A phenylalanine on a helix of acyl carrier protein, the target here, offers its ring to three side chains of a 66-residue minibinder at once. A second phenylalanine lies two turns away, with a leucine and an arginine between them.

The target sequence is: MAIEVVYERLTDILRDVFDDDALVARPGLAADQVPGWDSFAHLRLIFSVEKAFDVSFSASQMSGLKNVGELAELIDSKLSKQ

The starting binder is: SPVREFIKAVVTAALWSVLQLHHRYVRRYKRAKREGDEEEAERLKEEIEILEEGIRALFSFLAELN

In silico complex, binder last:
């Protein structure tokens, strides 16, 4: 799957998780830029991604993500190993 | 281990369900605050705290399985 498609799908997921249709998945987008992105919303985001891309993350991967770019790269890595 | 993978799947499904319920309660809490219903807001806050404890416990167990 092309990385551009990953970002497009992440945009849809972010908008749904945070109820904000103005959000756009960007590599530098981080929790401090999005109202309501606390630890619980973070888990909802991660599990929504797992379901959408049919991938799984370890607990350390879930906790260690700093921004959407890292999430996109991790998704891409998981998909290339399928 | 097929048993280990099964338990991971069960714990993941439970965690997802509690996360969804938590989100619905947070939305109700925010609505109660906007409407000035402080009794309802306080009641929902108590339930949200229970859900958060459950989420932390389930996530901790999931981490032990990995």
């Amino acid at each position: 799957m092309a990385i551009e498609v990953v970002y497009e799908r992440l945009t849809d997921i972010l908008r749904d998780v945070f109820d904000d249709d103005a959000l756009v998945a960007r590599p530098g987008l981080a929790a401090d830029q999005v109202p309501g992105w606390d630890s619980f919303a973070h888990l909802r985001l991660i599990f929504s991604v797992e379901k959408a891309f049919d991938v799984s993350f370890s607990a350390s991967q879930m906790s260690g993500l700093k921004n959407v770019g890292e999430l996109a790269e991790l998704i891409d890595s998981k998909l290339s190993k399928q | 281990s097929p048993v280990r993978e099964f338990i991971k799947a069960v714990v993941t499904a439970a965690l997802w369900s509690v996360l969804q319920l938590h989100h619905r309660y947070v939305r109700r809490y925010k609505r109660a605050k906007r409407e000035g219903d402080e009794e309802e807001a306080e009641r929902l806050k108590e339930e949200i705290e229970i859900l958060e404890e459950g989420i932390r416990a389930l996530f901790s167990f999931l981490a032990e399985l990995n």

The binder's first helix sets Thr12, Leu15, Trp16 and Leu19 against target Phe47, while binder His22, Glu52 and Ile55 gather around target Phe40. All structures and outcomes here are computed, and none is measured. Each mutant is built from and compared with the reference, the best design so far, beginning with the starting binder.

Problem: Does His22→Arg undermine what the reference already does well against the target?

Solution: Yes, predicted binding is far weaker. Binder His22 rests against target Phe40, and with arginine the binder has no reliable placement. A long, charged side chain is probably a poor substitute for a compact ring here.

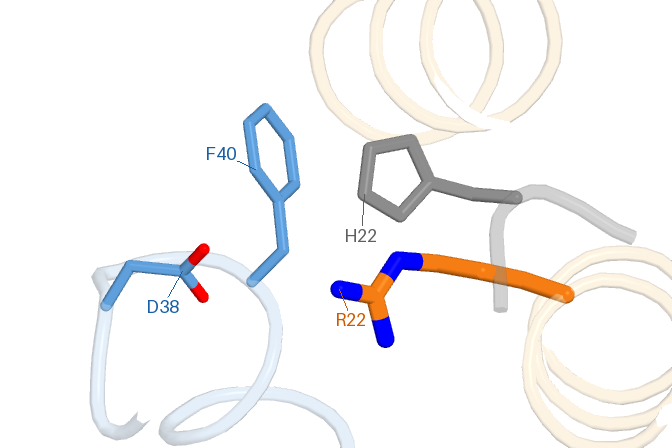
His22→Arg is shown beside target Asp38 and Phe40, with the old side chain gray, the new one orange and target residues blue. Only one of the repeated predictions is pictured each time, with dashes for its possible hydrogen bonds; the discussion ignores those that don't recur across predictions.

Problem: Is Trp16→Tyr + His22→Tyr + Glu52→Trp expected to increase affinity for the target?

Solution: No; a large decrease is expected. The binder docks differently. Its residue 16 moves from target Arg44, Phe47 and Lys51 to Phe40, while residue 22 leaves Phe40 and only grazes target Ala59. On the second helix, residue 52 also leaves Phe40, and the tryptophan lies against a patch including target Leu43, Phe47 and Met62. Its extensive contacts evidently do not compensate for the rearrangement.

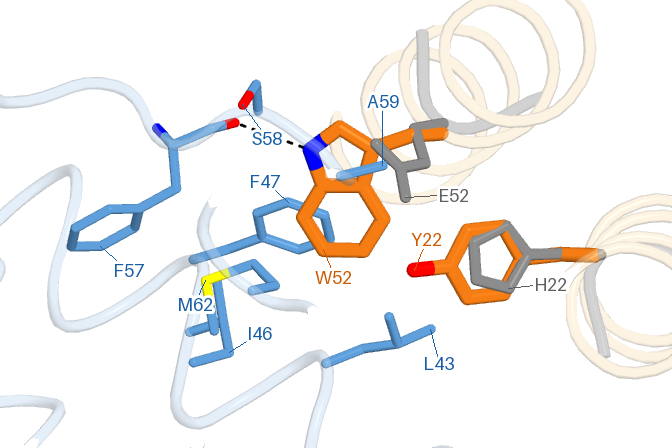
Glu52→Trp and His22→Tyr appear with target Leu43, Phe47, Ala59 and Met62, the old binder overlaid on the new pose.

Problem: What's the verdict on Leu19→Met + His23→Gln + Glu52→Trp?

Solution: Unfavourable, with much weaker predicted binding. In the reference, Leu19 nestles among target Leu43, Arg44 and Phe47, His23 hydrogen-bonds to target Arg44, and Glu52 touches target Phe40. With all three replaced, no convincing complex emerges, and the blame cannot be divided.

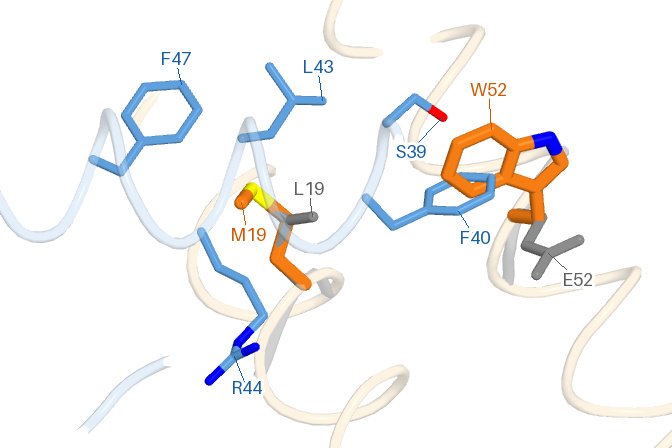
Glu52→Trp and Leu19→Met are overlaid on the reference pose near target Phe40, Leu43, Arg44 and Phe47.

Problem: Does Trp16→Gln undermine the reference's hold on the target?

Solution: Yes, it severely undermines it in the prediction. The tryptophan spans target Arg44, Phe47 and Lys51, whereas glutamine reaches only Phe47. A broad indole ring can cover both an aromatic neighbour and the hydrocarbon stems of basic residues, and losing that coverage probably explains the drop.

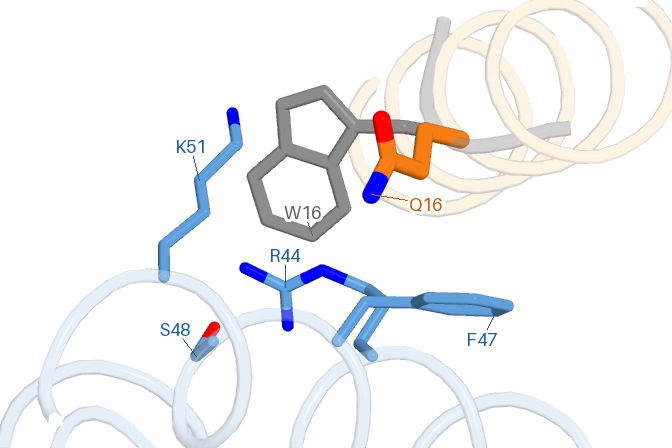
Trp16→Gln is drawn with target Arg44, Phe47, Ser48 and Lys51.

Problem: Is His22→Leu expected to raise affinity?

Solution: No; a steep fall is expected. Leucine might seem a natural partner for target Phe40, but the mutant cannot be docked with confidence. Since arginine also fares badly, histidine's flat shape or polar ring may matter more than hydrophobicity.

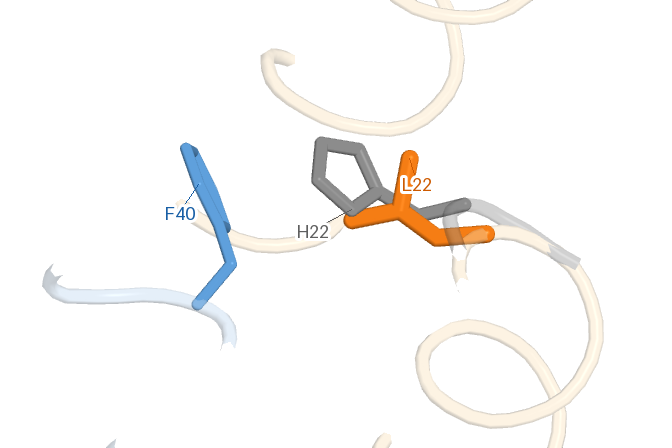
His22→Leu is shown next to target Phe40.

Problem: What's the verdict on Arg27→His?

Solution: Unfavourable, with weaker modelled binding, though the loss is milder than the earlier ones. Arg27, on the binder's first helix, forms a salt bridge with target Asp19. Histidine, shorter and mostly uncharged, hardly reaches that aspartate, which probably accounts for the cost.

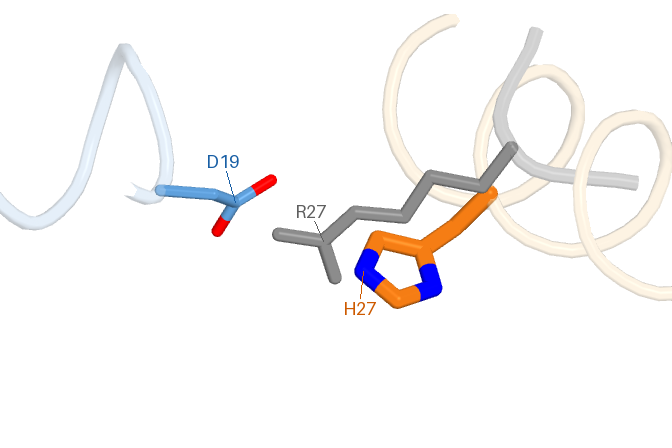
Arg27→His is shown with target Asp19.

Problem: Does Trp16→Gln + Asn66→Asp undermine what the reference does well?

Solution: No, it builds on it, with better predicted binding. Binder Gln16 again touches only target Phe47. At the binder's tail, Asn66 merely brushes target Ser58 and Ala59, but aspartate settles against both and hydrogen-bonds to the Ala59 backbone. Binder Phe59 also gains contact with target Ser63, while the salt bridge from binder Arg27 disappears.

Because Trp16→Gln alone is harmful, the credit goes to Asn66→Asp, whose carboxylate is well suited to accepting backbone hydrogen bonds. Both substitutions pass into the new reference.

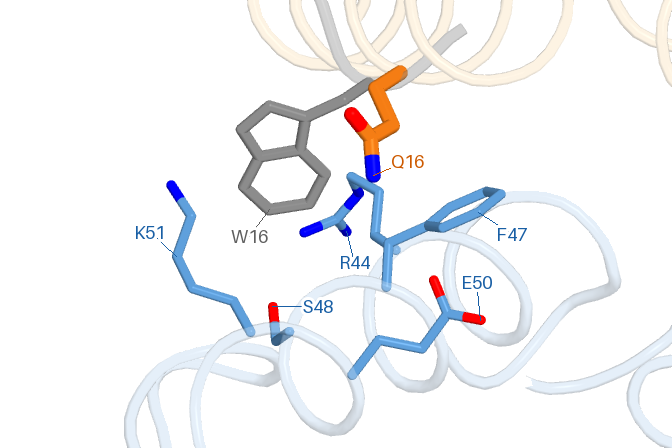
Trp16→Gln appears among target Arg44, Phe47, Glu50 and Lys51.

Problem: Is Leu19→Phe expected to increase affinity?

Solution: No; a large decrease is expected. Binder Leu19 now touches target Phe40 as well as Leu43, Arg44 and Phe47, at the centre of the interface. Phenylalanine leaves the binder without a dependable position, suggesting that its rigid ring does not fit this space.

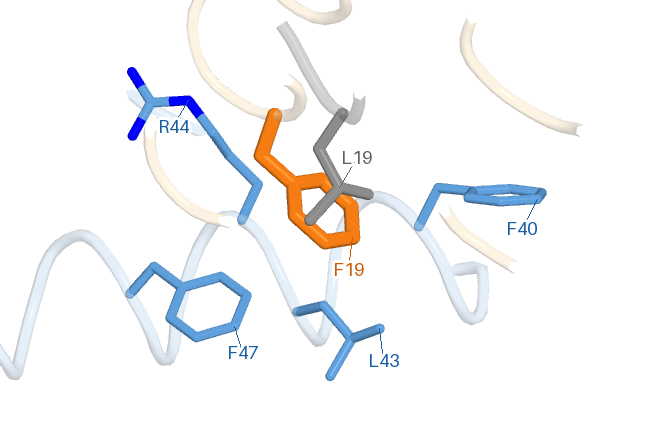
Leu19→Phe is drawn with target Phe40, Leu43, Arg44 and Phe47.

Problem: What's the verdict on Leu19→Tyr + Ile55→Val + Phe59→Tyr?

Solution: Unfavourable: computed binding is far weaker, and the docking is uncertain. Besides enlarging the central leucine, this mutant shortens Ile55, which leans on target Phe40, and adds a hydroxyl to Phe59, which lies against target Leu43, Ala59, Met62 and Ser63. The ring at binder position 19 is a plausible culprit, but the two second-helix substitutions may contribute.

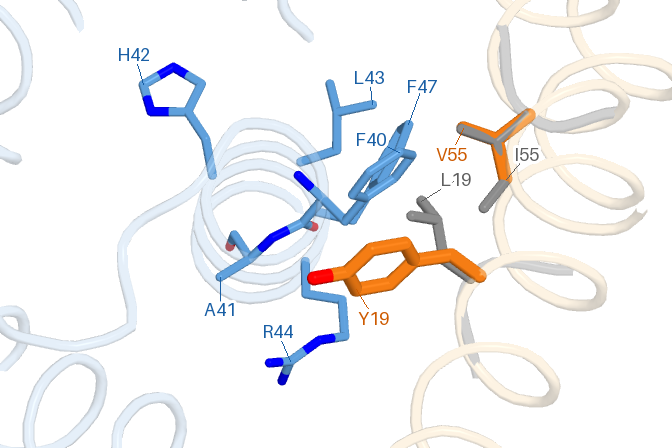
Leu19→Tyr and Ile55→Val are superimposed on the reference pose beside target Phe40, Leu43, Arg44 and Phe47.

Problem: Does Leu19→Val + Phe59→Tyr undermine the reference's fit?

Solution: Yes, predicted binding suffers greatly. Valine keeps target Leu43, Arg44 and Phe47 but loses Phe40. Tyrosine keeps target Leu43, Ala59 and Met62, loses Ser63 and adds a hydrogen bond to the Ala59 backbone. Looser central packing or the cost of burying a hydroxyl could outweigh that bond.

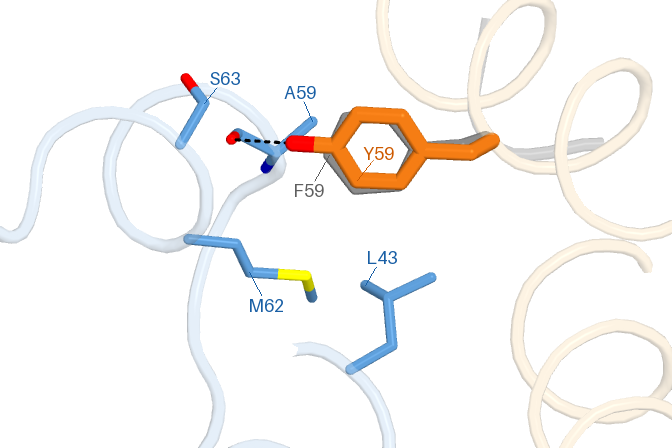
Phe59→Tyr is shown with target Leu43, Ala59, Met62 and Ser63.

Problem: Is Arg56→Glu expected to increase affinity?

Solution: Yes, an increase is expected, and this mutant becomes the reference. Either side chain at this second-helix position only skims target Phe40, so its contacts do not explain the gain. The charge reversal may act through longer-range electrostatics or on the binder's own helices.

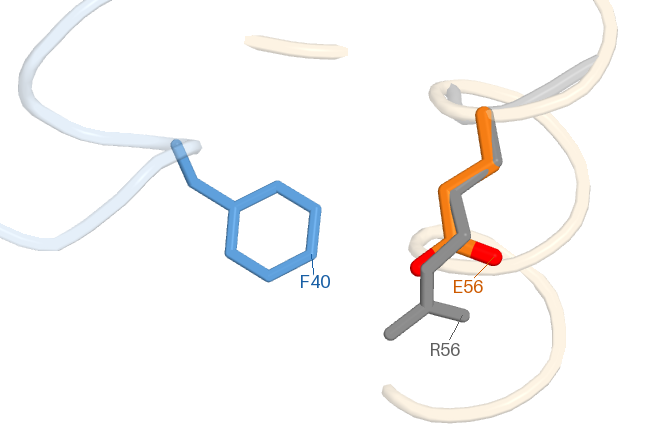
Arg56→Glu is drawn near target Phe40.

Problem: What's the verdict on Leu15→Pro + Leu19→Glu + Asp66→Asn?

Solution: Unfavourable, with far weaker predicted binding and no trustworthy docking. Each substitution is suspect. Proline can disrupt the helix where Leu15 meets target Phe47, and glutamate brings charge into the greasy centre. Asparagine removes the carboxylate of Asp66, a residue that by now hydrogen-bonds to the backbones of target Ala59 and Ser60.

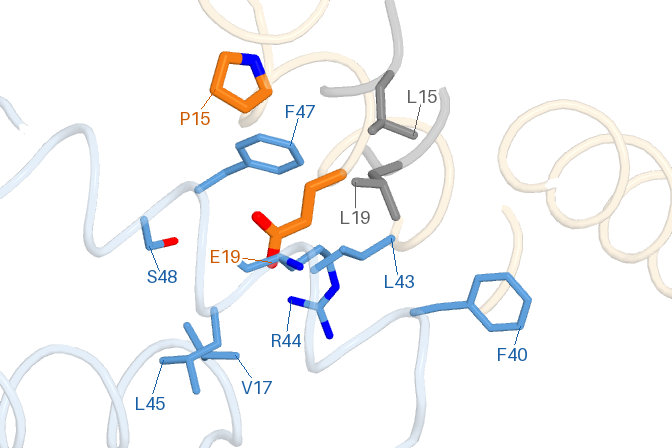
Leu19→Glu and Leu15→Pro are overlaid on the reference pose with target Phe40, Leu43, Arg44 and Phe47.

Problem: Does Leu15→Ile + Glu56→Arg + Asp66→Thr undermine what the reference achieves?

Solution: Yes, modelled binding drops sharply, and the binder's placement becomes unclear. Isoleucine changes the branching beside target Phe47, while the other substitutions remove the two acidic residues behind the earlier gains. Their removal probably matters, so the isoleucine cannot be judged separately.

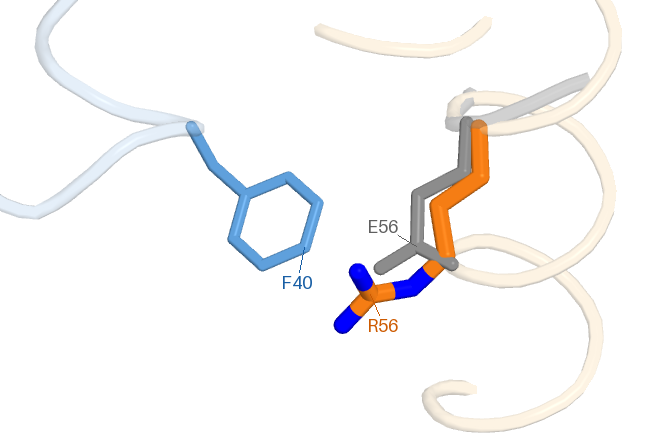
Glu56→Arg is superimposed on the reference pose near target Phe40.

Problem: Is His22→Tyr + Ile55→Leu expected to strengthen binding?

Solution: No; a major weakening is expected. The original residues flank target Phe40 from different helices, and replacing both yields no well-defined complex. The fit around that ring seems sensitive to shape, even when aromatic replaces aromatic and aliphatic replaces aliphatic.

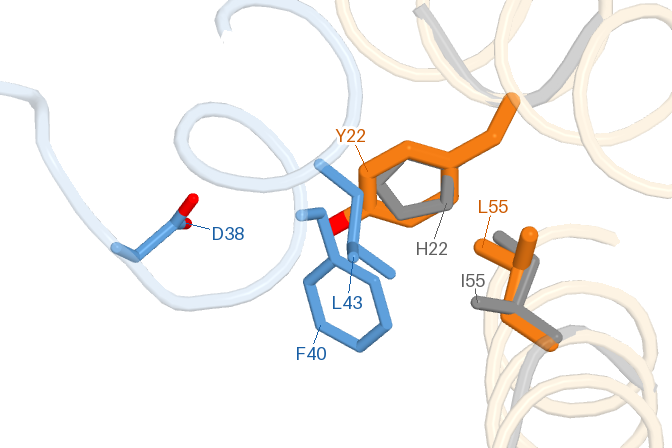
His22→Tyr and Ile55→Leu are placed on the reference pose beside target Asp38, Phe40 and Leu43.

Problem: What's the verdict on His23→Arg?

Solution: Unfavourable: predicted binding is much weaker. Binder His23 lies against target Arg44 in the reference, whereas the mutant finds no assured position. Repulsion between two arginines, along with the added length, is a likely reason.

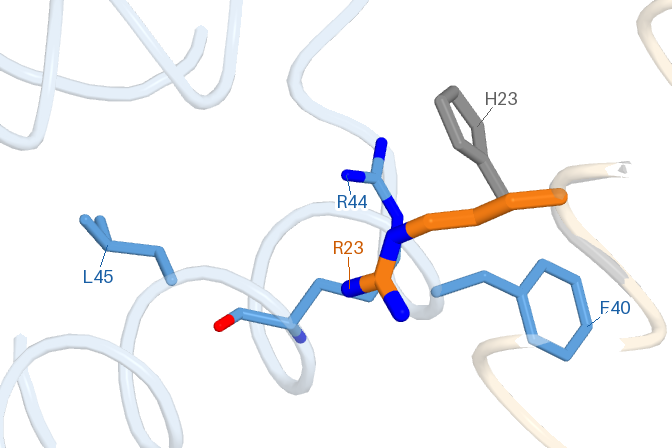
His23→Arg is overlaid on the reference pose with target Phe40, Arg44 and Leu45.

Problem: Does Thr12→Lys + Leu21→Arg + Tyr29→Glu undermine what the reference does well?

Solution: No, it builds on it: predicted binding improves, and all three substitutions are kept. Threonine touches only target Phe47. Lysine preserves that contact and adds a salt bridge to target Glu50 and hydrogen bonds to target Ser56 and the Phe57 backbone. Elsewhere, binder His23 regains its hydrogen bond to target Arg44, and binder Leu62 meets target Met62.

First-helix positions 21 and 29 make no lasting target contact before or after. Lysine, with its greasy stem and charged tip, is therefore the likeliest contributor, although no mutant isolates it.

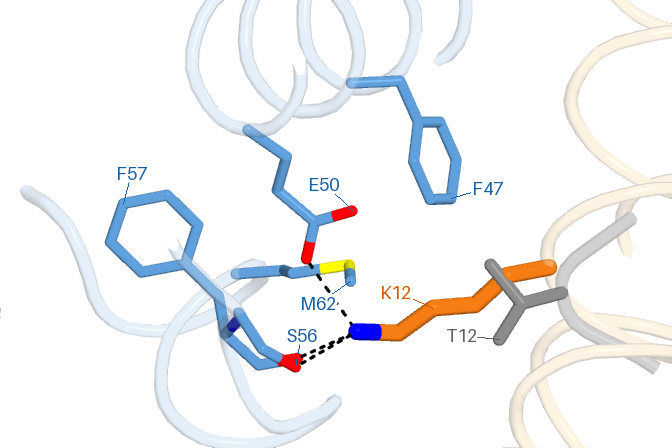
Thr12→Lys is shown with target Phe47, Glu50, Ser56, Phe57 and Met62.

This last mutant is the best design overall, with a confidently modelled interface and far better predicted binding than the start. It carries Thr12→Lys + Trp16→Gln + Leu21→Arg + Tyr29→Glu + Arg56→Glu + Asn66→Asp.

Its sequence is: SPVREFIKAVVKAALQSVLQRHHRYVRREKRAKREGDEEEAERLKEEIEILEEGIEALFSFLAELD

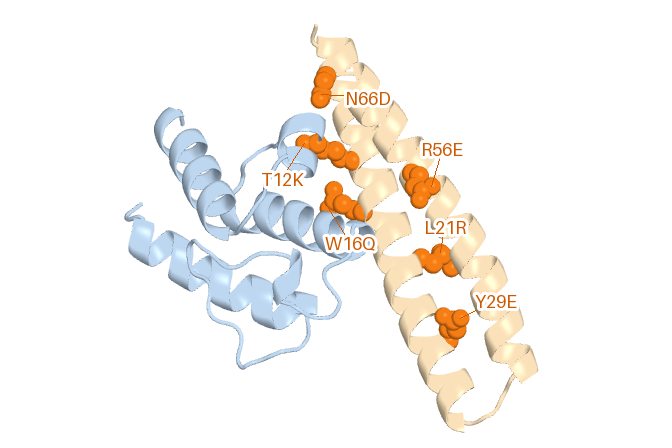
The final complex shows the target in pale blue and the binder in pale orange, with side chains that differ from the start as orange spheres.

Against this target, the predictions favour a closely fitted hydrophobic centre with polar anchors at its edges. In the centre, they prefer leucine at binder position 19, among target Phe40, Leu43, Arg44 and Phe47. They also prefer histidines at binder positions 22 and 23, against target Phe40 and Arg44 respectively. Binder Leu15, Glu52, Ile55 and Phe59 extend the packing and seem worth keeping, though they are only ever altered in combination. At binder position 16, tryptophan beats glutamine in the direct comparison, even though the best design carries glutamine.

At the edges, the predictions favour binder Asp66 against the target backbone at Ala59 and Ser60, glutamate over arginine at binder position 56, and probably binder Lys12 reaching target Glu50. They argue against an aromatic ring at binder position 19, replacing binder His22, and setting an arginine opposite target Arg44. Smaller or charged residues at binder position 19 also look risky, as does any new contact gained at the expense of the fit around the target's Phe40 and Phe47.